# Design review: a nanobody against a YdeI/OmpD-associated family protein

The binder covers a surface made of short strands, their adjoining loops and nearby helices on a YdeI/OmpD-associated family protein from a Candidatus Woesearchaeota archaeon. The target sequence may represent a single domain, and the binder is a 117-residue nanobody (VHH).

Target sequence: MVTKDEAKRYLCDAAPEQCFWINNGPILKNIEELANALPGMAEDTFRHHVNNEKNDFSSWVRDVIGDQKLANELASSKNRDSALKKIRNRLNSLKKKAG

Starting design: EVQLVESGGGLVQTGGSLRLSCTASGSIRGFDQMGWYRQVPGTQYELVAGINSGGSITYEDSVKGRFTISRDNAKNTLYLQMNSLKPEDTGMYYCAGVLIGGYTPSWGQGTQVTVSS

Here is the predicted structure of the unmutated complex.
Amino acid sequence: MVTKDEAKRYLCDAAPEQCFWINNGPILKNIEELANALPGMAEDTFRHHVNNEKNDFSSWVRDVIGDQKLANELASSKNRDSALKKIRNRLNSLKKKAG
Amino acid sequence: EVQLVESGGGLVQTGGSLRLSCTASGSIRGFDQMGWYRQVPGTQYELVAGINSGGSITYEDSVKGRFTISRDNAKNTLYLQMNSLKPEDTGMYYCAGVLIGGYTPSWGQGTQVTVSS
């Protein structure tokens, strides 16, 4: 169970040097911005970050945002729609907990 | 590790111009995306301008029409041409870039820009 303080922290902006730079796309400061970017993301852009060799979104959420549960769920996501659903569900849960 | 080195900052009067340069220790072609960030002491960093490997450019709204970002691969340099400078543009300016295959930036040490009234 995530605490209120943890939920607030996971929703915060990353430091500028730790923001996610989507290949040929926007710079993301937090997980909500990632959720907003996924619906319009070209498949080639998604596959640049999520492929058989890596999942940059999972890595960023784990190492920068610090949300291990979401990072694990993203690591098993095979496509953009699955990733988006997991992020949206997590955002709703975190926002409710943070108040 | 790739290093980025900024130069070209200084003191300028309102309405003046400066051209910032950022030279990479490796090839600038090794970056997928590059950009300029600025910080006024006591505030958060803000993106000023960015450019990706495909040539797409993004500007922060307050600098549109006044600032121009560009790359010169032959000189291995990223530029920021700053025209019509205002006191509000005062701050430390940082060059940053994301290497091919990466997703977070490498940062330079910064160059100070001061715009006097």

Numbering runs sequentially along each chain and follows no antibody scheme. At the start, target W21, on a strand, meets binder Q33 in CDR1, framework Y37, and A96, V98 and P105 in CDR3. Binder Y103 lies between strand and helix, CDR2 reaches target N24, and framework Y45 and W107 rest on target P16. All structures and outcomes here are computed predictions, assessed at the binding interface rather than measured.

1. Y103N replaces a CDR3 tyrosine that lies against target F20, D56, S59 and W60 and shares a backbone hydrogen bond with target W21. Owing to Y103N, the predicted complex weakens greatly, and the starting design remains the baseline. The variant has no reliable placement on the target. A short, polar asparagine probably cannot cover the surface that the ring does.

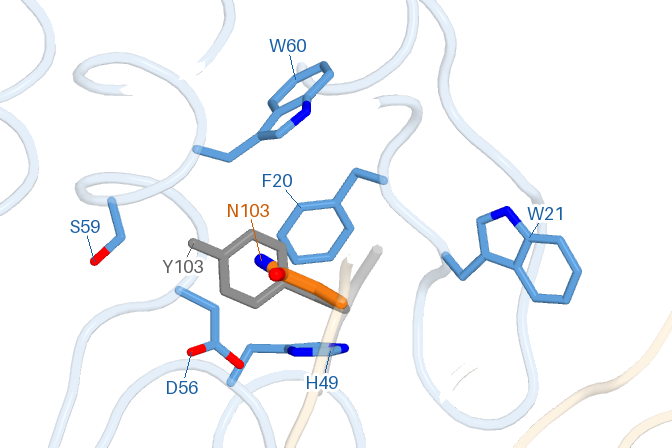
Y103N overlaid on the baseline pose, with the old side chain gray, the new one orange, and target F20, W21, H49, D56, S59 and W60 blue. Dashes in these pictures mark polar contacts in a single prediction; the description keeps to bonds found in a majority of the models.

2. S53A removes the hydroxyl from a CDR2 serine that has no consistent target contact. The predicted outcome for engagement of the target is essentially no change, so the baseline stands. Alanine finds no regular partner either, which likely explains the indifference.

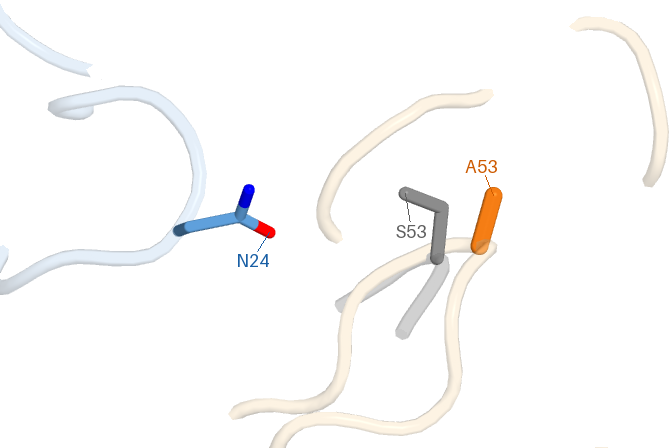
S53A beside target N24.

3. Y103F removes the hydroxyl from the ring that meets target F20, D56, S59 and W60. Relative to the baseline, modelled binding improves, and Y103F is carried forward. Phenylalanine keeps the same neighbors and the backbone bond to target W21, so the contacts alone do not explain the gain. The site may suit a ring with no polar tip to strip of water.

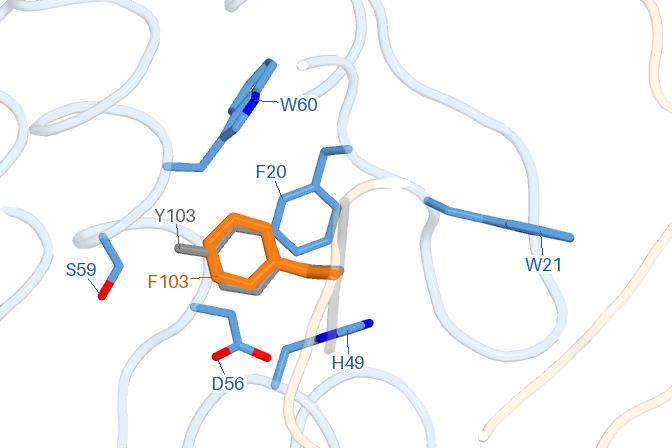
Y103F among target F20, W21, H49, D56, S59 and W60.

4. G35V adds a branched side chain to a CDR1 glycine that only grazes target W21. The variant's predicted grip is looser than before, and glycine stays. No dependable binding pose emerges, possibly because valine crowds the space that the target tryptophan occupies.

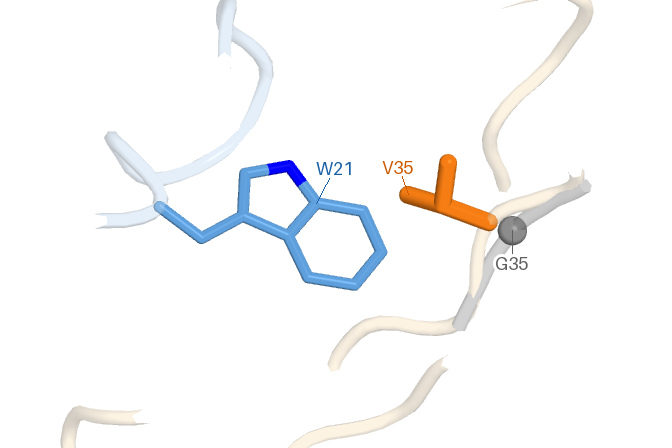
G35V overlaid on the baseline pose beside target W21.

5. G97D places an acid at a CDR3 glycine in faint contact with target W21. With this substitution we expect looser binding, so it is dropped. D97 has no lasting target contact, and the binder shifts. Binder Y37 and Y45 gain target E17, and binder N52 bonds to the backbone of target G25. However, Y37 leaves target I27, and the hydrogen bonds from binder Q44 to target K29 and binder F103 to target W21 disappear. Disturbed backbone pairing in CDR3 is a plausible cause of the loss.

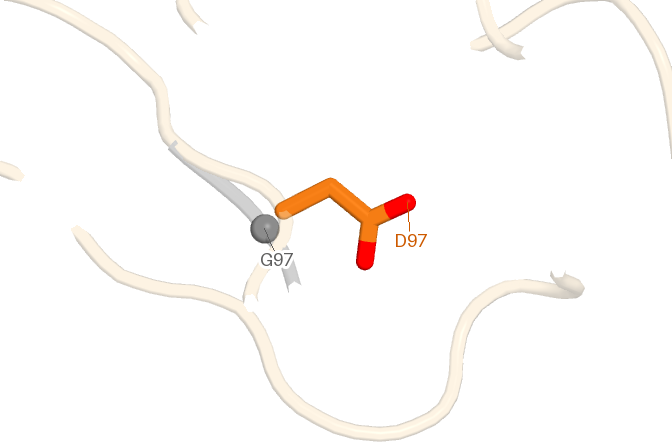
G97D, with the earlier binder overlaid on the new pose and no target residue near enough to draw.

6. F103H puts a smaller, polar ring where phenylalanine contacts target F20, D56, S59 and W60. Owing to F103H, the modelled complex weakens sharply, and F103 is retained. The binder cannot be placed with confidence, which suggests that aromatic character alone is insufficient here.

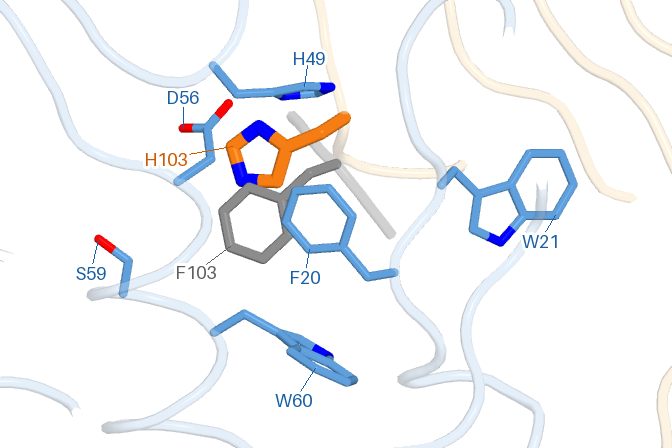
F103H with target F20, W21, H49, D56, S59 and W60.

7. F103M exchanges the same ring, seated against target F20 and W60, for a flexible hydrophobic chain. The computed outcome is a large loss of engagement, and the baseline holds. The pose becomes uncertain. Methionine is nonpolar, but it probably lacks the flat, rigid face that fits these neighbors.

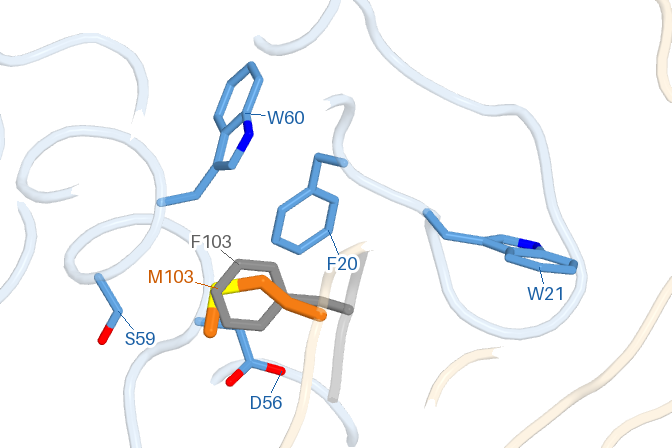
F103M with target F20, W21, D56, S59 and W60.

8. T104E introduces a long acidic side chain at a CDR3 threonine resting on target Q18. Against the baseline, predicted binding deteriorates, so threonine stays. Glutamate only brushes target E17, Q18, C19, W60 and V64. It seems to trade one snug contact for scattered light ones while bringing a charge to the interface.

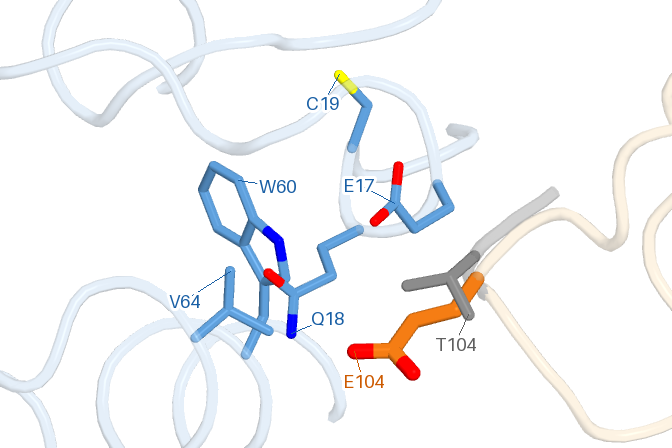
T104E near target E17, Q18, C19, W60 and V64.

9. Q33W replaces a CDR1 glutamine that, in the baseline, touches target W21 and N23 and hydrogen-bonds to the backbone of target I22 and N24. This variant's modelled grip is far looser, and it is set aside. No trustworthy pose is found. The bulky indole probably fits poorly and cannot reproduce the amide's bonds to the target backbone.

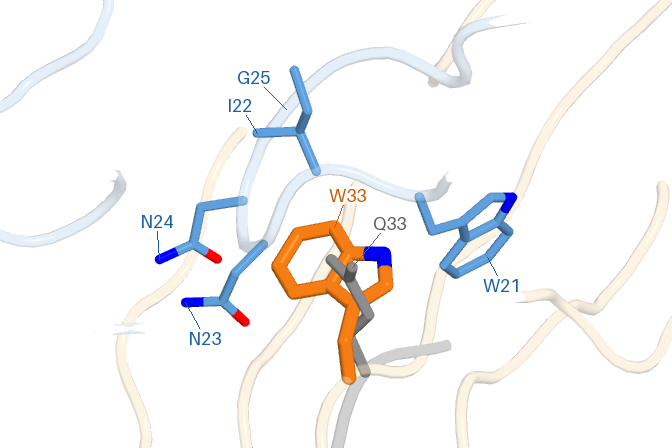
Q33W alongside target W21, I22, N23, N24 and G25.

10. D32N neutralizes a CDR1 aspartate that hydrogen-bonds to target H48. If we introduce it, predicted binding holds about steady, and the baseline keeps D32. Asparagine bonds to target N23 instead, while binder Q44 loses its bond to target K29. These polar changes appear roughly to cancel.

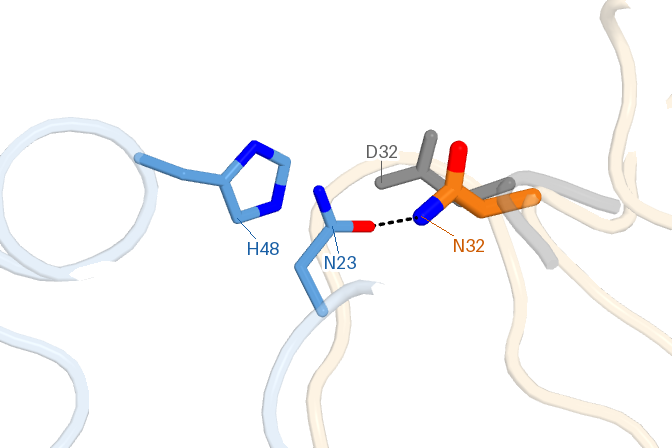
D32N with target N23 and H48.

11. G35Y puts a large ring on the glycine that lightly meets target W21. Owing to G35Y, the computed complex is much weaker, and glycine is kept. As with valine, the binder has no well-defined placement. Both results suggest that there is little room for a side chain here.

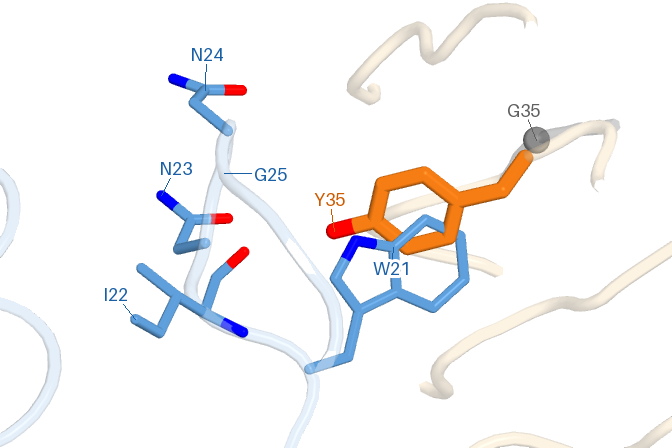
G35Y overlaid on the baseline pose with target W21, I22, N23, N24 and G25.

12. G54D adds a short acidic side chain to a CDR2 glycine with no regular target contact. The predicted outcome for engagement is an improvement, and G54D joins Y103F in the baseline. D54 itself only skims target N24, but binder S53 now hydrogen-bonds to target N23 and, through its own backbone, to target N24. The benefit may be indirect, with aspartate settling the loop into a shape that presents its neighbor.

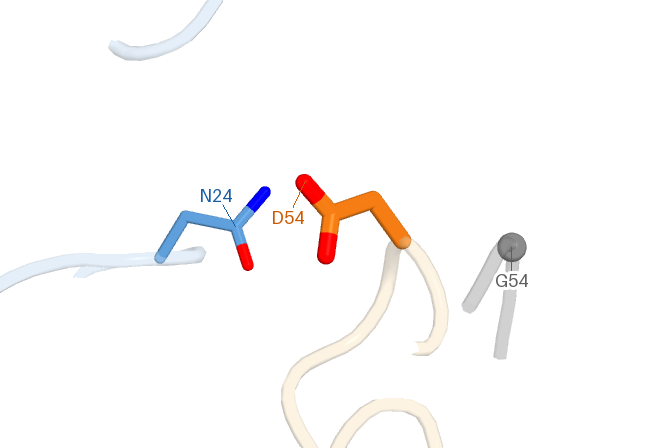
G54D beside target N24.

13. F103G removes the side chain that contacts target F20, D56, S59 and W60. Compared with the baseline, modelled binding deteriorates severely, and the substitution is discarded. No credible pose remains. Glycine could in principle keep the backbone bond to target W21, so the likely causes are lost ring packing and a more flexible loop.

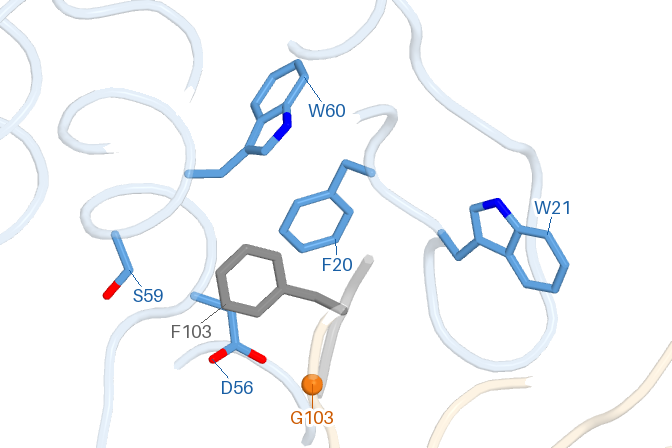
F103G overlaid on the baseline pose with target F20, W21, D56, S59 and W60.

14. A96S adds a hydroxyl to a CDR3 alanine lying against target W21. The variant's predicted grip is about as tight as before, so A96 stays. Serine keeps that contact. Binder Q33 gains a bond to the backbone of target N24, binder N52 settles against N24, and binder W107 reaches target I27, all without clear benefit. Serine is probably small enough to fit the same space.

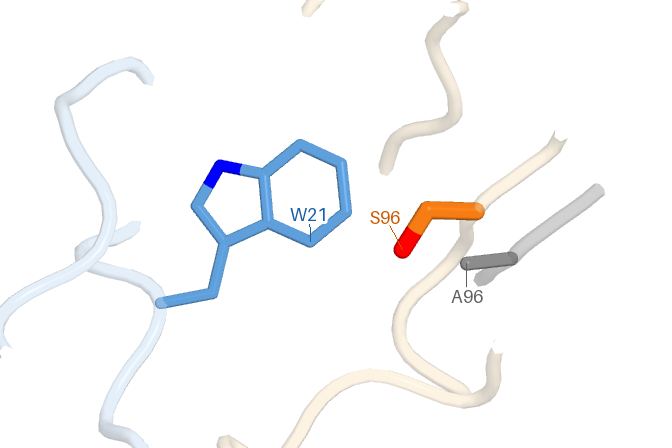
A96S beside target W21.

15. F103W enlarges the ring held against target F20, D56, S59 and W60. With tryptophan here we expect much looser binding, and phenylalanine remains. The binding pose is unresolved. The fused rings may be too large for a site that accepts phenylalanine and, less well, tyrosine.

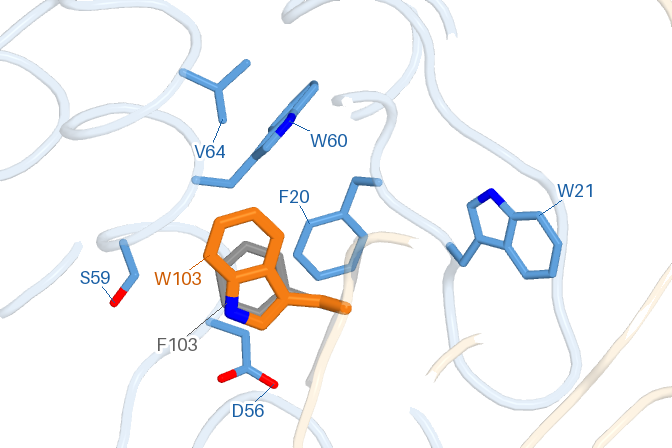
F103W among target F20, W21, D56, S59, W60 and V64.

16. V98N swaps a CDR3 valine in contact with target W21 for an amide of similar size. Owing to V98N, the predicted complex strengthens, and the substitution enters the baseline. N98 still lies against W21. Binder Q33 bonds to the backbone of target N24, binder N52 contacts N24, and binder P105 trades target E17 for C19, while binder Y37 leaves W21. A subtle reseating may help, but the same N24 contacts appear with A96S without a gain, so the cause is uncertain.

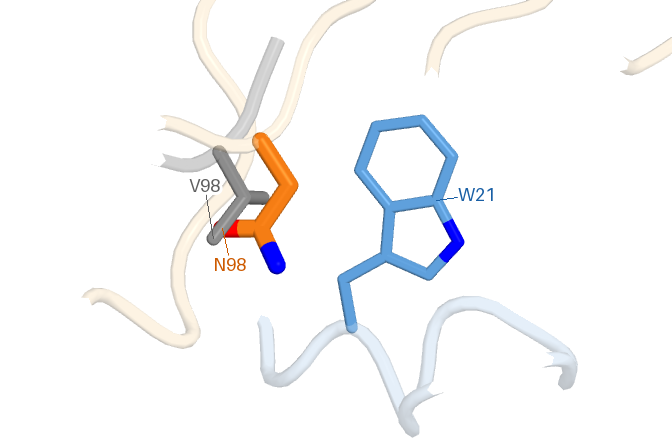
V98N beside target W21.

17. P105G removes a CDR3 proline ring that sits against target C19, W21 and I27. The computed outcome is a loss of engagement, and proline is retained. Glycine makes only glancing contact with target E17 and W21. Binder Y37 and W107 pick up W21, while binder S53 loses its bond to target N23. Proline likely supplies both nonpolar surface and loop stiffness.

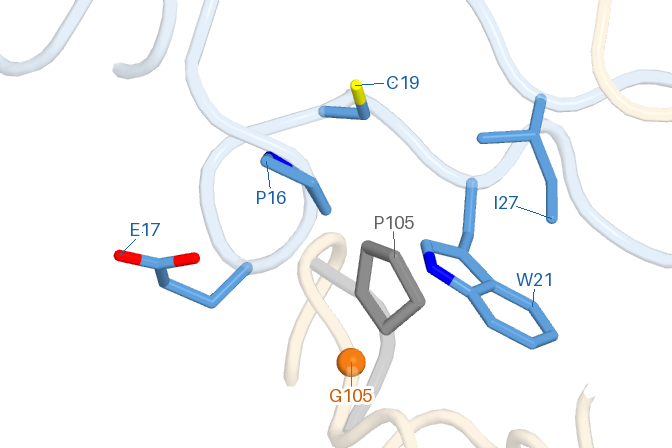
P105G with target P16, E17, C19, W21 and I27.

18. T104K puts a long basic side chain in place of the threonine that touches target Q18. Relative to the baseline, predicted binding deteriorates greatly, so T104 stays. Lysine still meets Q18, and the contacts do not account for the drop. Since glutamate also loses ground, the position may prefer a compact, uncharged residue.

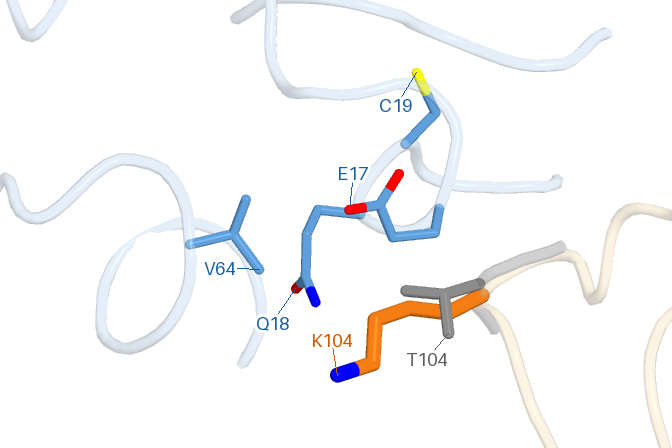
T104K near target E17, Q18, C19 and V64.

The best design overall combines G54D, V98N and Y103F. Its predicted binding is far better than that of the starting design, and its interface is modelled with confidence.

Final design: EVQLVESGGGLVQTGGSLRLSCTASGSIRGFDQMGWYRQVPGTQYELVAGINSDGSITYEDSVKGRFTISRDNAKNTLYLQMNSLKPEDTGMYYCAGNLIGGFTPSWGQGTQVTVSS

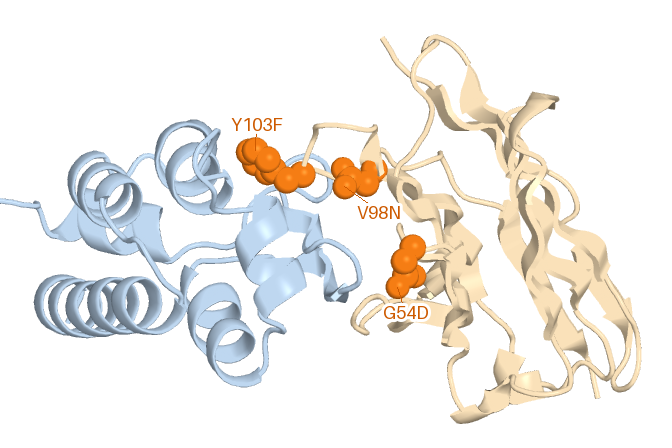
The final complex, with the target pale blue, the binder pale orange, and the G54D, V98N and Y103F side chains as orange spheres.

The predictions favor a binder that surrounds target W21 and sets a phenylalanine at position 103 against target F20, D56, S59 and W60, with its backbone paired to W21. Tyrosine serves less well there, while asparagine, histidine, methionine, glycine and tryptophan are strongly disfavored. Around W21, the preferred binder residues are a glutamine at 33 that can bond to the target backbone, a small alanine or serine at 96, asparagine over valine at 98, and proline at 105.

At the target's N23 and N24 loop, the predictions favor binder D54 next to a hydrogen-bonding S53, while binder position 32 accepts either aspartate or asparagine. They argue against adding bulk at binder G35 or Q33, placing an acid at G97, removing the P105 ring, or replacing T104 with a long side chain of either charge.